Side-chain edits in a minibinder directed at a DUF4446 domain-containing protein

The target is a DUF4446 domain-containing protein from the Parcubacteria group.

Target sequence: MFNLFRKNKKEPENLEGVLKKLKILEVNLGELSRELEELKAQSRLFFKKVGFIRYNPFLGVGGDQSFSLALLDENNDGIVITSLFSREGNRVYAKTVEKGQSSYPLSEEEKQAIEKAKGS

Starting minibinder sequence: GDDDDSIAARRRIAKEIKEIAKHATTPQQQLVFEIAQAAVLLRGLHKERLVEIIEAAIEEEERRRS

Computed backbone of the complex, before any changes:
Amino acid sequence: MFNLFRKNKKEPENLEGVLKKLKILEVNLGELSRELEELKAQSRLFFKKVGFIRYNPFLGVGGDQSFSLALLDENNDGIVITSLFSREGNRVYAKTVEKGQSSYPLSEEEKQAIEKAKGS
Amino acid sequence: GDDDDSIAARRRIAKEIKEIAKHATTPQQQLVFEIAQAAVLLRGLHKERLVEIIEAAIEEEERRRS
């Protein structure tokens, strides 16, 4: 027994009904195509590249609890996060990165984190 | 880039951030560190949303310091 017999029993089979189903399929295909394009665009914007450097604040107390972390997408756009542990306490900074560059002055460690992310 | 060595490297980075997060002095710093750990581990986190959350947490931290 083929599923065709069951399908045909559920719905009237006339030209108007077939045309309505074709229109619904066209709409569904358009929606799926649109969703696929959005998923492709979103995939390019995910943080897939990571660079991390941990360093000792040789300038004073606080130990080696400082780090710089770069989080970049496929276009090398993203953010670099720096946590500095110093005598005055812990400070956290973030700087935007565009195509591997920043409009903010970057520390040497921030540059190193970005370069590591670009190579990941 | 998506092989076992890359995953192991990411796990090491997340562990190091977790160790440093024990010294966080504010809730905003803790939030940034938790987001950083997730971003390192989950690869598929949406960039723009994370940037907005991180920037907001850092701005709140700066406001509290002044």

All structures and changes in binding described here are computed predictions rather than measurements.

The first variant, I20K/A36R/R65Y, is of interest because it is predicted to impair binding relative to the starting design, which serves as the reference until a variant betters it. Two nonpolar side chains, in binder helices 1 and 2, become long and positively charged, while helix 3 loses a charge. Neither design can be placed reliably on the target, so contacts cannot explain the loss.

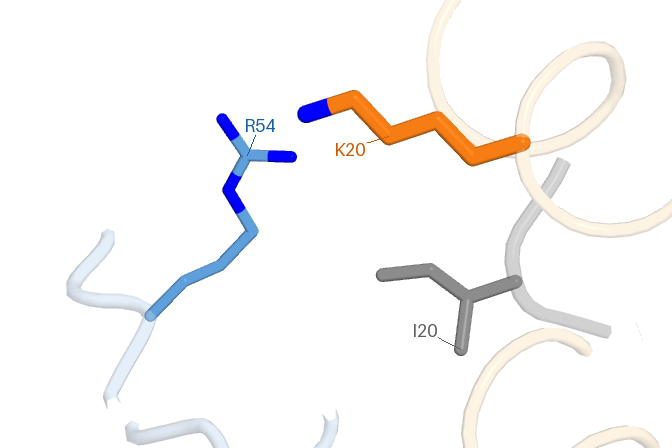
I20K near target R54, with the old binder laid onto the new pose; the old side chain is gray, the new one orange and target residues blue. The close-ups each come from a single predicted structure, whose polar contacts are dashed; a bond that most other predictions lack is treated as absent in the text.

With T25E in place, the binder is expected to bind about as well as before. The edit puts an acid in place of a small polar residue in a binder loop. The binding mode remains uncertain, and the edit is not kept.

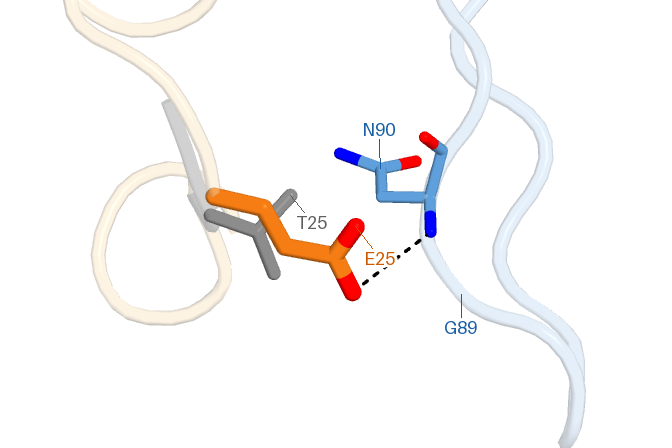
T25E beside target G89 and N90.

The I13A/F33T/L45A variant's predicted grip on the target is looser than that of the reference. All three edits shrink hydrophobic side chains, in helix 1, helix 2 and a loop of the binder. Losing nonpolar surface could harm either the fold or the interface, but there is no dependable complex from which to judge.

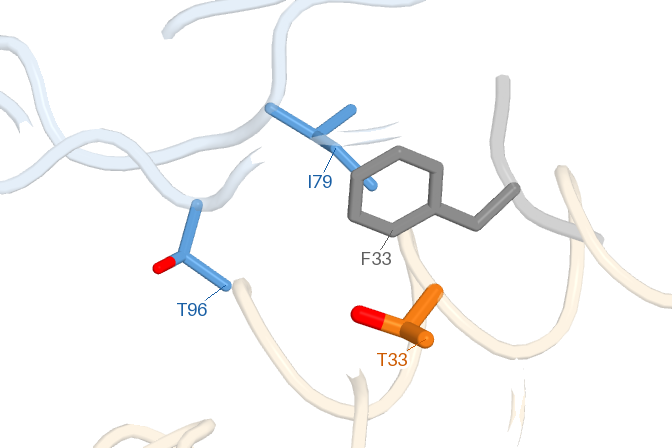
F33T with target I79 and T96, the old binder superposed on the new pose.

Introduced into the starting binder, F33Y/V51F/R65S is roughly neutral for predicted binding. It adds a hydroxyl to a ring in helix 2, and in helix 3 it introduces an aromatic ring and removes a positive charge. The binder still finds no well-defined position, and the reference stands.

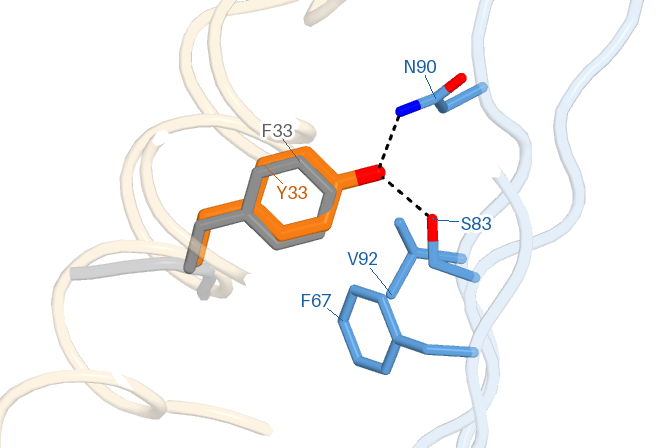
F33Y among target F67, S83, N90 and V92.

For I20M/R43F/I58K, computed affinity goes down. Helix 1 receives a more flexible side chain, a loop arginine becomes aromatic, and a hydrophobic position in helix 3 becomes charged. With no trustworthy placement before or after, the loss cannot be traced to a contact or to one edit.

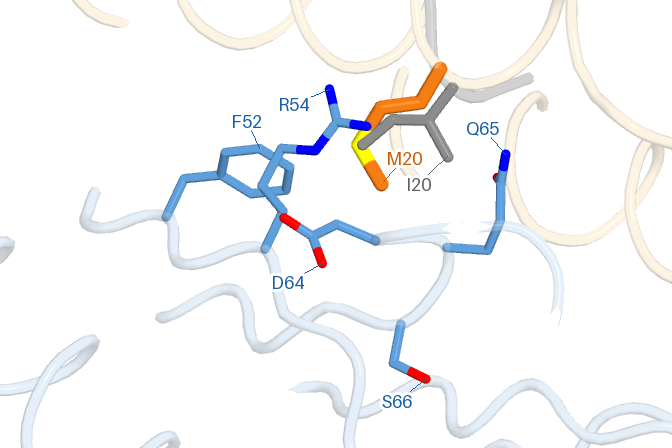
I20M with target F52, R54, D64, Q65 and S66, the old binder superposed on the new pose.

As a variant of the reference, E16S is predicted to be about equally effective. Replacing this helix 1 glutamate with a small neutral residue leaves the binder's position unresolved, so simply removing the charge appears to achieve little.

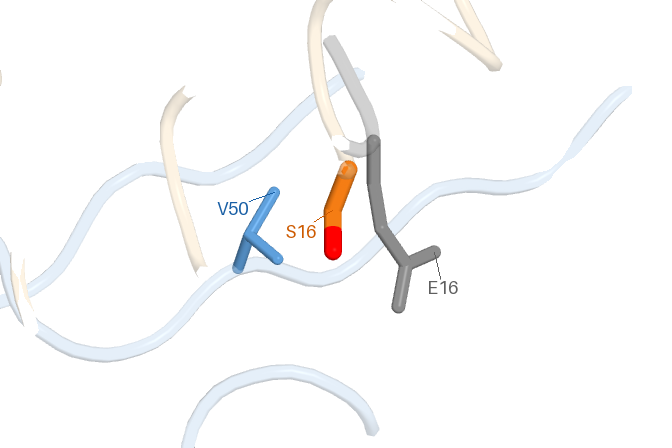
E16S and target V50, with the old binder laid onto the new pose.

E16L merits attention because it leaves predicted binding essentially where it was. A hydrophobic side chain does no more at this position than serine does, and again no reliable complex emerges. The starting design remains the reference.

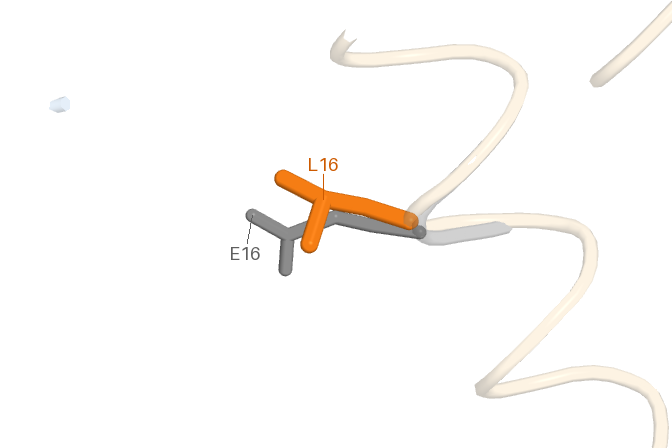
E16L, with the old binder laid onto the new pose and no target residue near enough to draw.

With E16D/R43P/I58V in place, the binder is predicted to bind far better, and this variant becomes the reference. A defined complex now appears. In helix 1, D16 lies against target F52 and forms a salt bridge with target R54, an interaction that neither serine nor leucine can offer. P43, in a binder loop, only grazes target F46, F47 and K48, and V58 in helix 3 makes slight contact with target V92 and A94. The shorter acid may suit the spacing, proline may stiffen the loop, and valine may let helix 3 settle onto the target's strands. Because the edits arrive together, none can be given the credit alone.

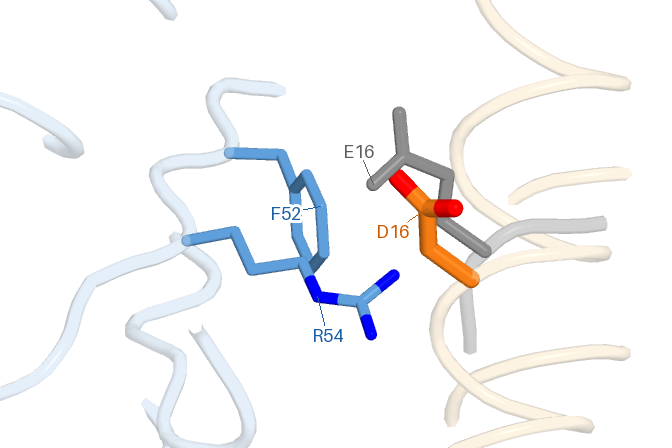
E16D beside target F52 and R54.

The P43D variant's modelled grip is far looser than before. Proline has only glancing contacts with target F46, F47 and K48, yet with aspartate there the binder no longer holds a defined position. This suggests that proline matters through the backbone shape it imposes, or that charge is poorly tolerated here. Both readings fit the unresolved designs that carry arginine at this position.

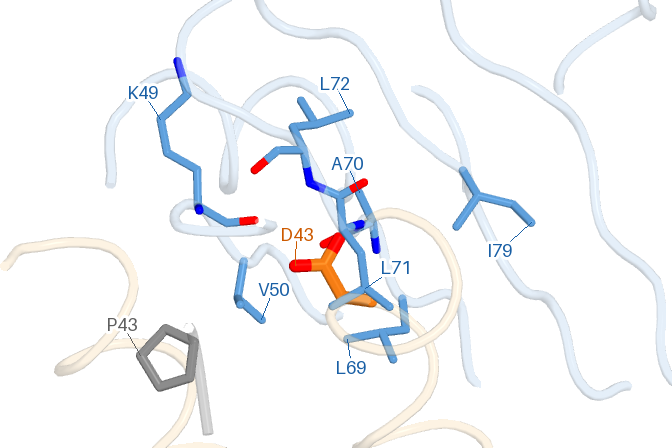
P43D laid onto the earlier design's pose, with target residues including K49, V50, L69, L71 and I79.

Introduced into the reference, H23G is a setback for predicted binding. The histidine in helix 1 rests against target F85, whereas glycine merely brushes target N90. The likely cost is the loss of packing between two rings, and the flexibility of glycine may also weaken the helix.

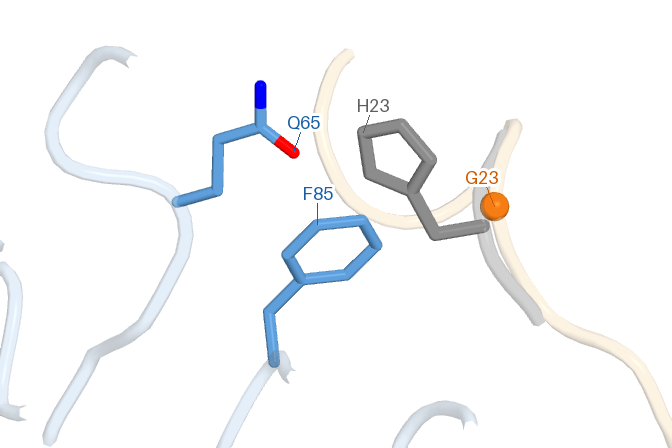
H23G near target Q65 and F85.

For I13V/L45F/V58I, computed affinity falls sharply. Binder residue 13 still meets target F52, and binder residue 45 still only skims target L45, F46 and F47. The restored isoleucine at 58 presses on target V92 and Y93, where valine made only light contact with V92 and A94. Elsewhere, binder V32 loses its packing against target V92, as does binder K47 against target F46. Added bulk may displace these neighbouring contacts, although the effects of the three edits cannot be separated.

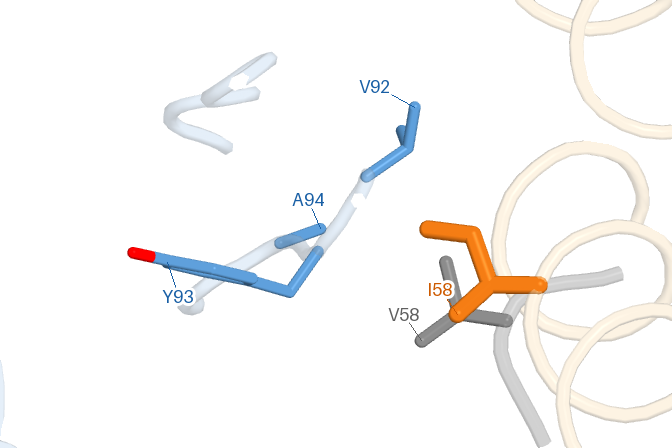
V58I against target V92, Y93 and A94.

As a variant of the reference, E55L is a stronger predicted binder. The glutamate in helix 3 scarcely reaches target T96, while leucine sits against target I79 and A94, and binder V32 gains contact with target I81. These strand residues form a nonpolar surface, which a leucine can presumably cover without the cost of stripping water from a charge. The edit is carried forward into the new reference.

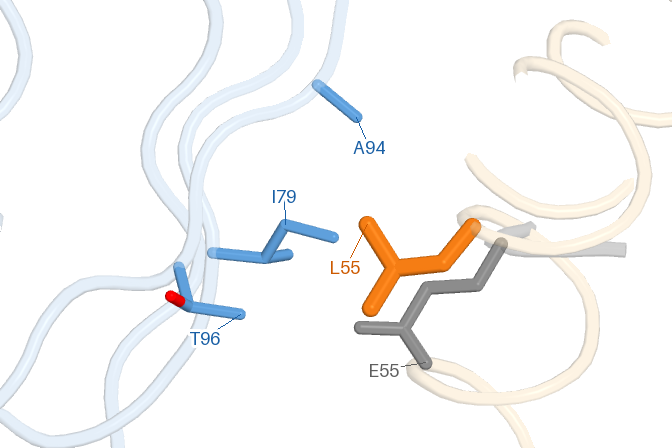
E55L with target I79, A94 and T96.

I13L is of interest because it is predicted to impair binding severely. Leucine keeps the contact between helix 1 and target F52 and also reaches target V50. Binder Q29 gains a hydrogen bond to target N90, and binder V58 gains packing against target V92. However, binder R10 no longer rests on target V50, nor binder I17 on target F67. Moving the branch point of the side chain seems to disturb the seating of helix 1 by more than the new contacts repay.

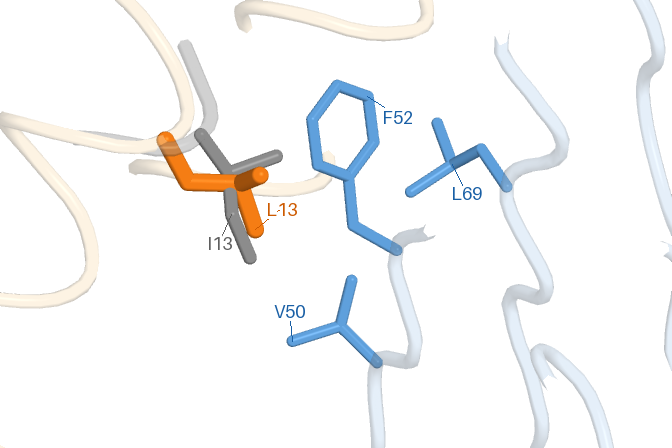
I13L among target V50, F52 and L69.

With R10Q/L45M/R65Q in place, the binder is expected to bind far worse. In helix 1, R10 donates a hydrogen bond to the backbone of target K48 and lies along target V50, but glutamine retains only a faint contact with V50. The other edits look benign locally. Binder M45 makes a backbone hydrogen bond with target F47, and binder Q65 stays against target R91 while exchanging a close like charge for a hydrogen bond. Loss of the R10 anchor is therefore a plausible cause, though no variant tests it alone.

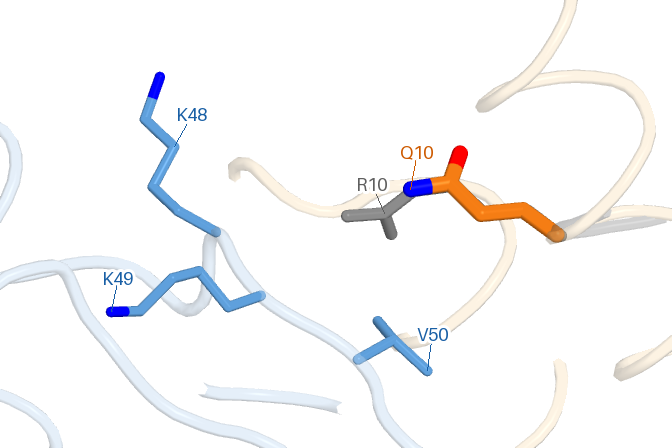
R10Q beside target K48, K49 and V50.

The I17A/K47R/V51A variant's predicted hold is far weaker than that of the reference, and its placement becomes uncertain. Before the edits, I17 in helix 1 contacts target F52 and F67, and V51 in helix 3 contacts target F47 and I79. Binder K47 lies against target F46 and F47, forms a salt bridge with target D73, and shares a backbone hydrogen bond with target L45. The alanines probably strip packing from two hydrophobic patches, and arginine keeps the charge but may fit differently. How the loss divides among them is unknown.

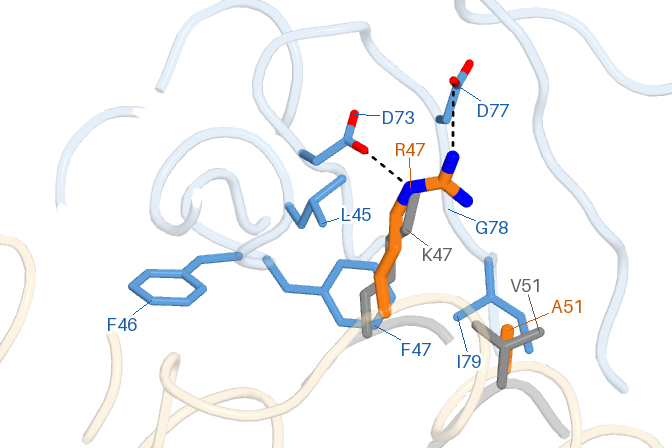
K47R and V51A with target residues including L45, F46, F47, D73 and I79.

Introduced into a loop of the binder, G44M is a setback for modelled binding. Methionine packs against target F46, which glycine hardly reaches, but the backbone hydrogen bond between binder K47 and target L45 disappears. Glycine may permit a loop conformation that supports this bond, which would make it more valuable than the added hydrophobic contact.

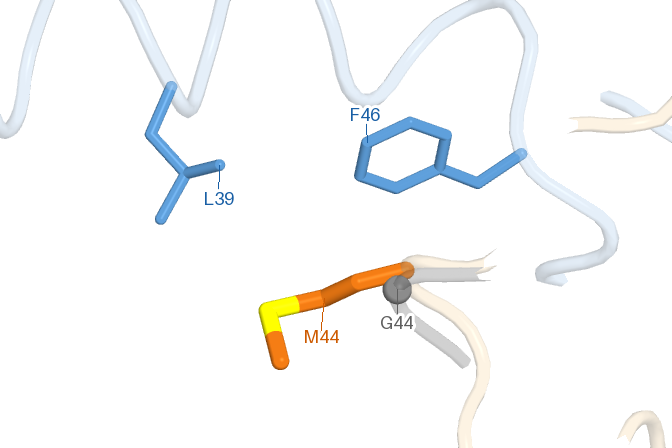
G44M near target L39 and F46.

For V51I, computed affinity goes up. Isoleucine preserves the contacts that valine makes from helix 3 to target F47 and I79 and extends to target G78, while binder V58 gains packing against target V92. One additional carbon appears to fill spare room while retaining the branched shape of valine. This variant becomes the reference.

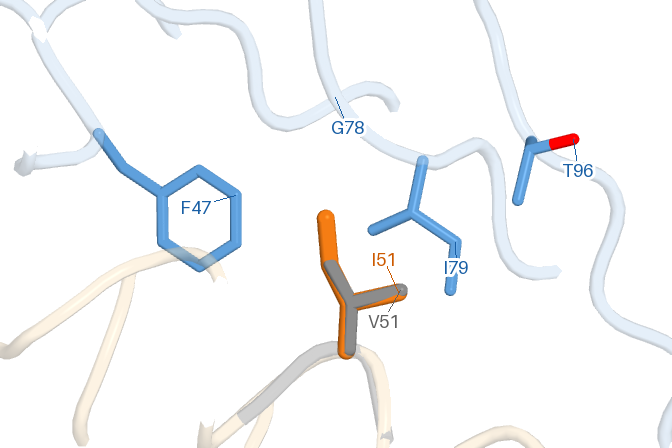
V51I among target F47, G78, I79 and T96.

As a variant of this reference, A36L is a weaker predicted binder. Alanine in helix 2 only just reaches target L69 and I81, whereas leucine engages both, along with target F67. Binder R10 and K47 gain hydrogen bonds to the backbone of target F47 and R44 respectively, and K47 also gains packing against target L45. Within helix 2, however, Q29 and V32 lose their packing against target V92, and A39 loses its packing against target F47. The larger side chain may act as a wedge that lifts its own helix from the strands.

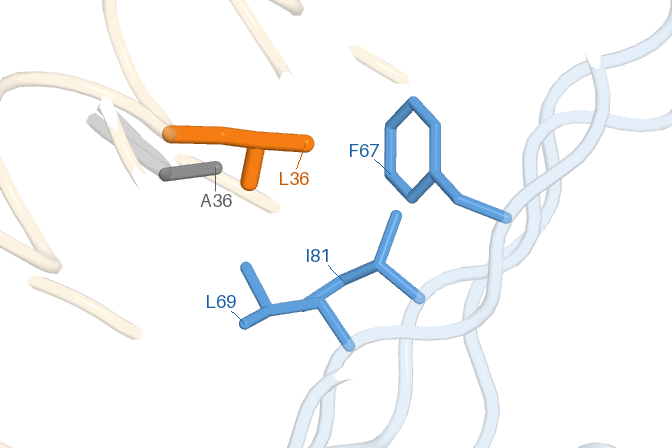
A36L facing target F67, L69 and I81.

I20F merits attention because it leaves predicted binding about the same. Phenylalanine in helix 1 keeps the contacts of isoleucine with target R54, Q65 and F67 and adds target F52, while binder Q29 gains a hydrogen bond to target N90. In exchange, binder I17 loses its packing against target F67, and binder V58 against target Y93. The gains and losses seem to cancel, and the edit is not retained.

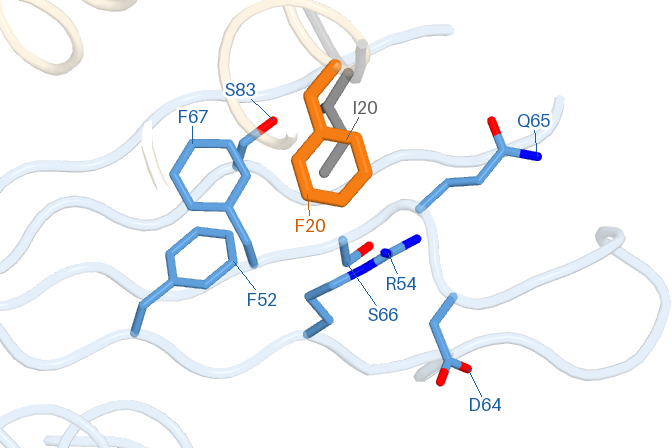
I20F with target residues including F52, R54, Q65 and F67.

The best design overall is thus E16D/R43P/V51I/E55L/I58V. It has a confidently modelled interface and is predicted to bind far better than the starting design.

Final sequence: GDDDDSIAARRRIAKDIKEIAKHATTPQQQLVFEIAQAAVLLPGLHKERLIEIILAAVEEEERRRS

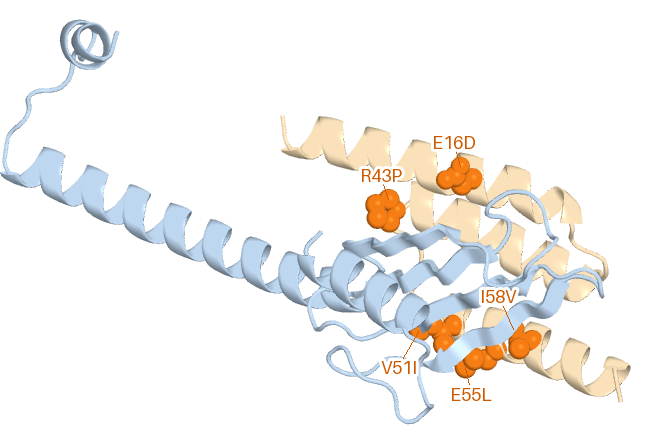
The whole final complex, with the target pale blue, the binder pale orange and the side chains that differ from the start as orange spheres.

The predictions favor a binder that covers the nonpolar face of the target's strands with closely fitted hydrophobic side chains. In helix 3, the clearest evidence is for isoleucine at 51, against target F47, G78 and I79, and leucine rather than glutamate at 55, against target I79 and A94. In helix 1, I13 and I17 cover target F52, with I17 also reaching target F67. Binder position 20 accepts isoleucine or phenylalanine, and H23 supplies a ring against target F85. Helix 2 contributes V32 and F33 around target V92.

Polar interactions border this surface in the model. Binder D16 and E19 pair with target R54, binder K47 with target D73, and binder E62 with target R91, while binder R10 bonds to the backbone of target K48, although the individual worth of these interactions is not established. The predictions also favor proline at 43 and glycine at 44 in the binder loop, alanine at 36 and, less certainly, valine at 58. They disfavor aspartate at 43, glycine at 23, and changes of size or shape such as I13L, A36L and G44M, which gain local contact while neighbouring residues lose theirs.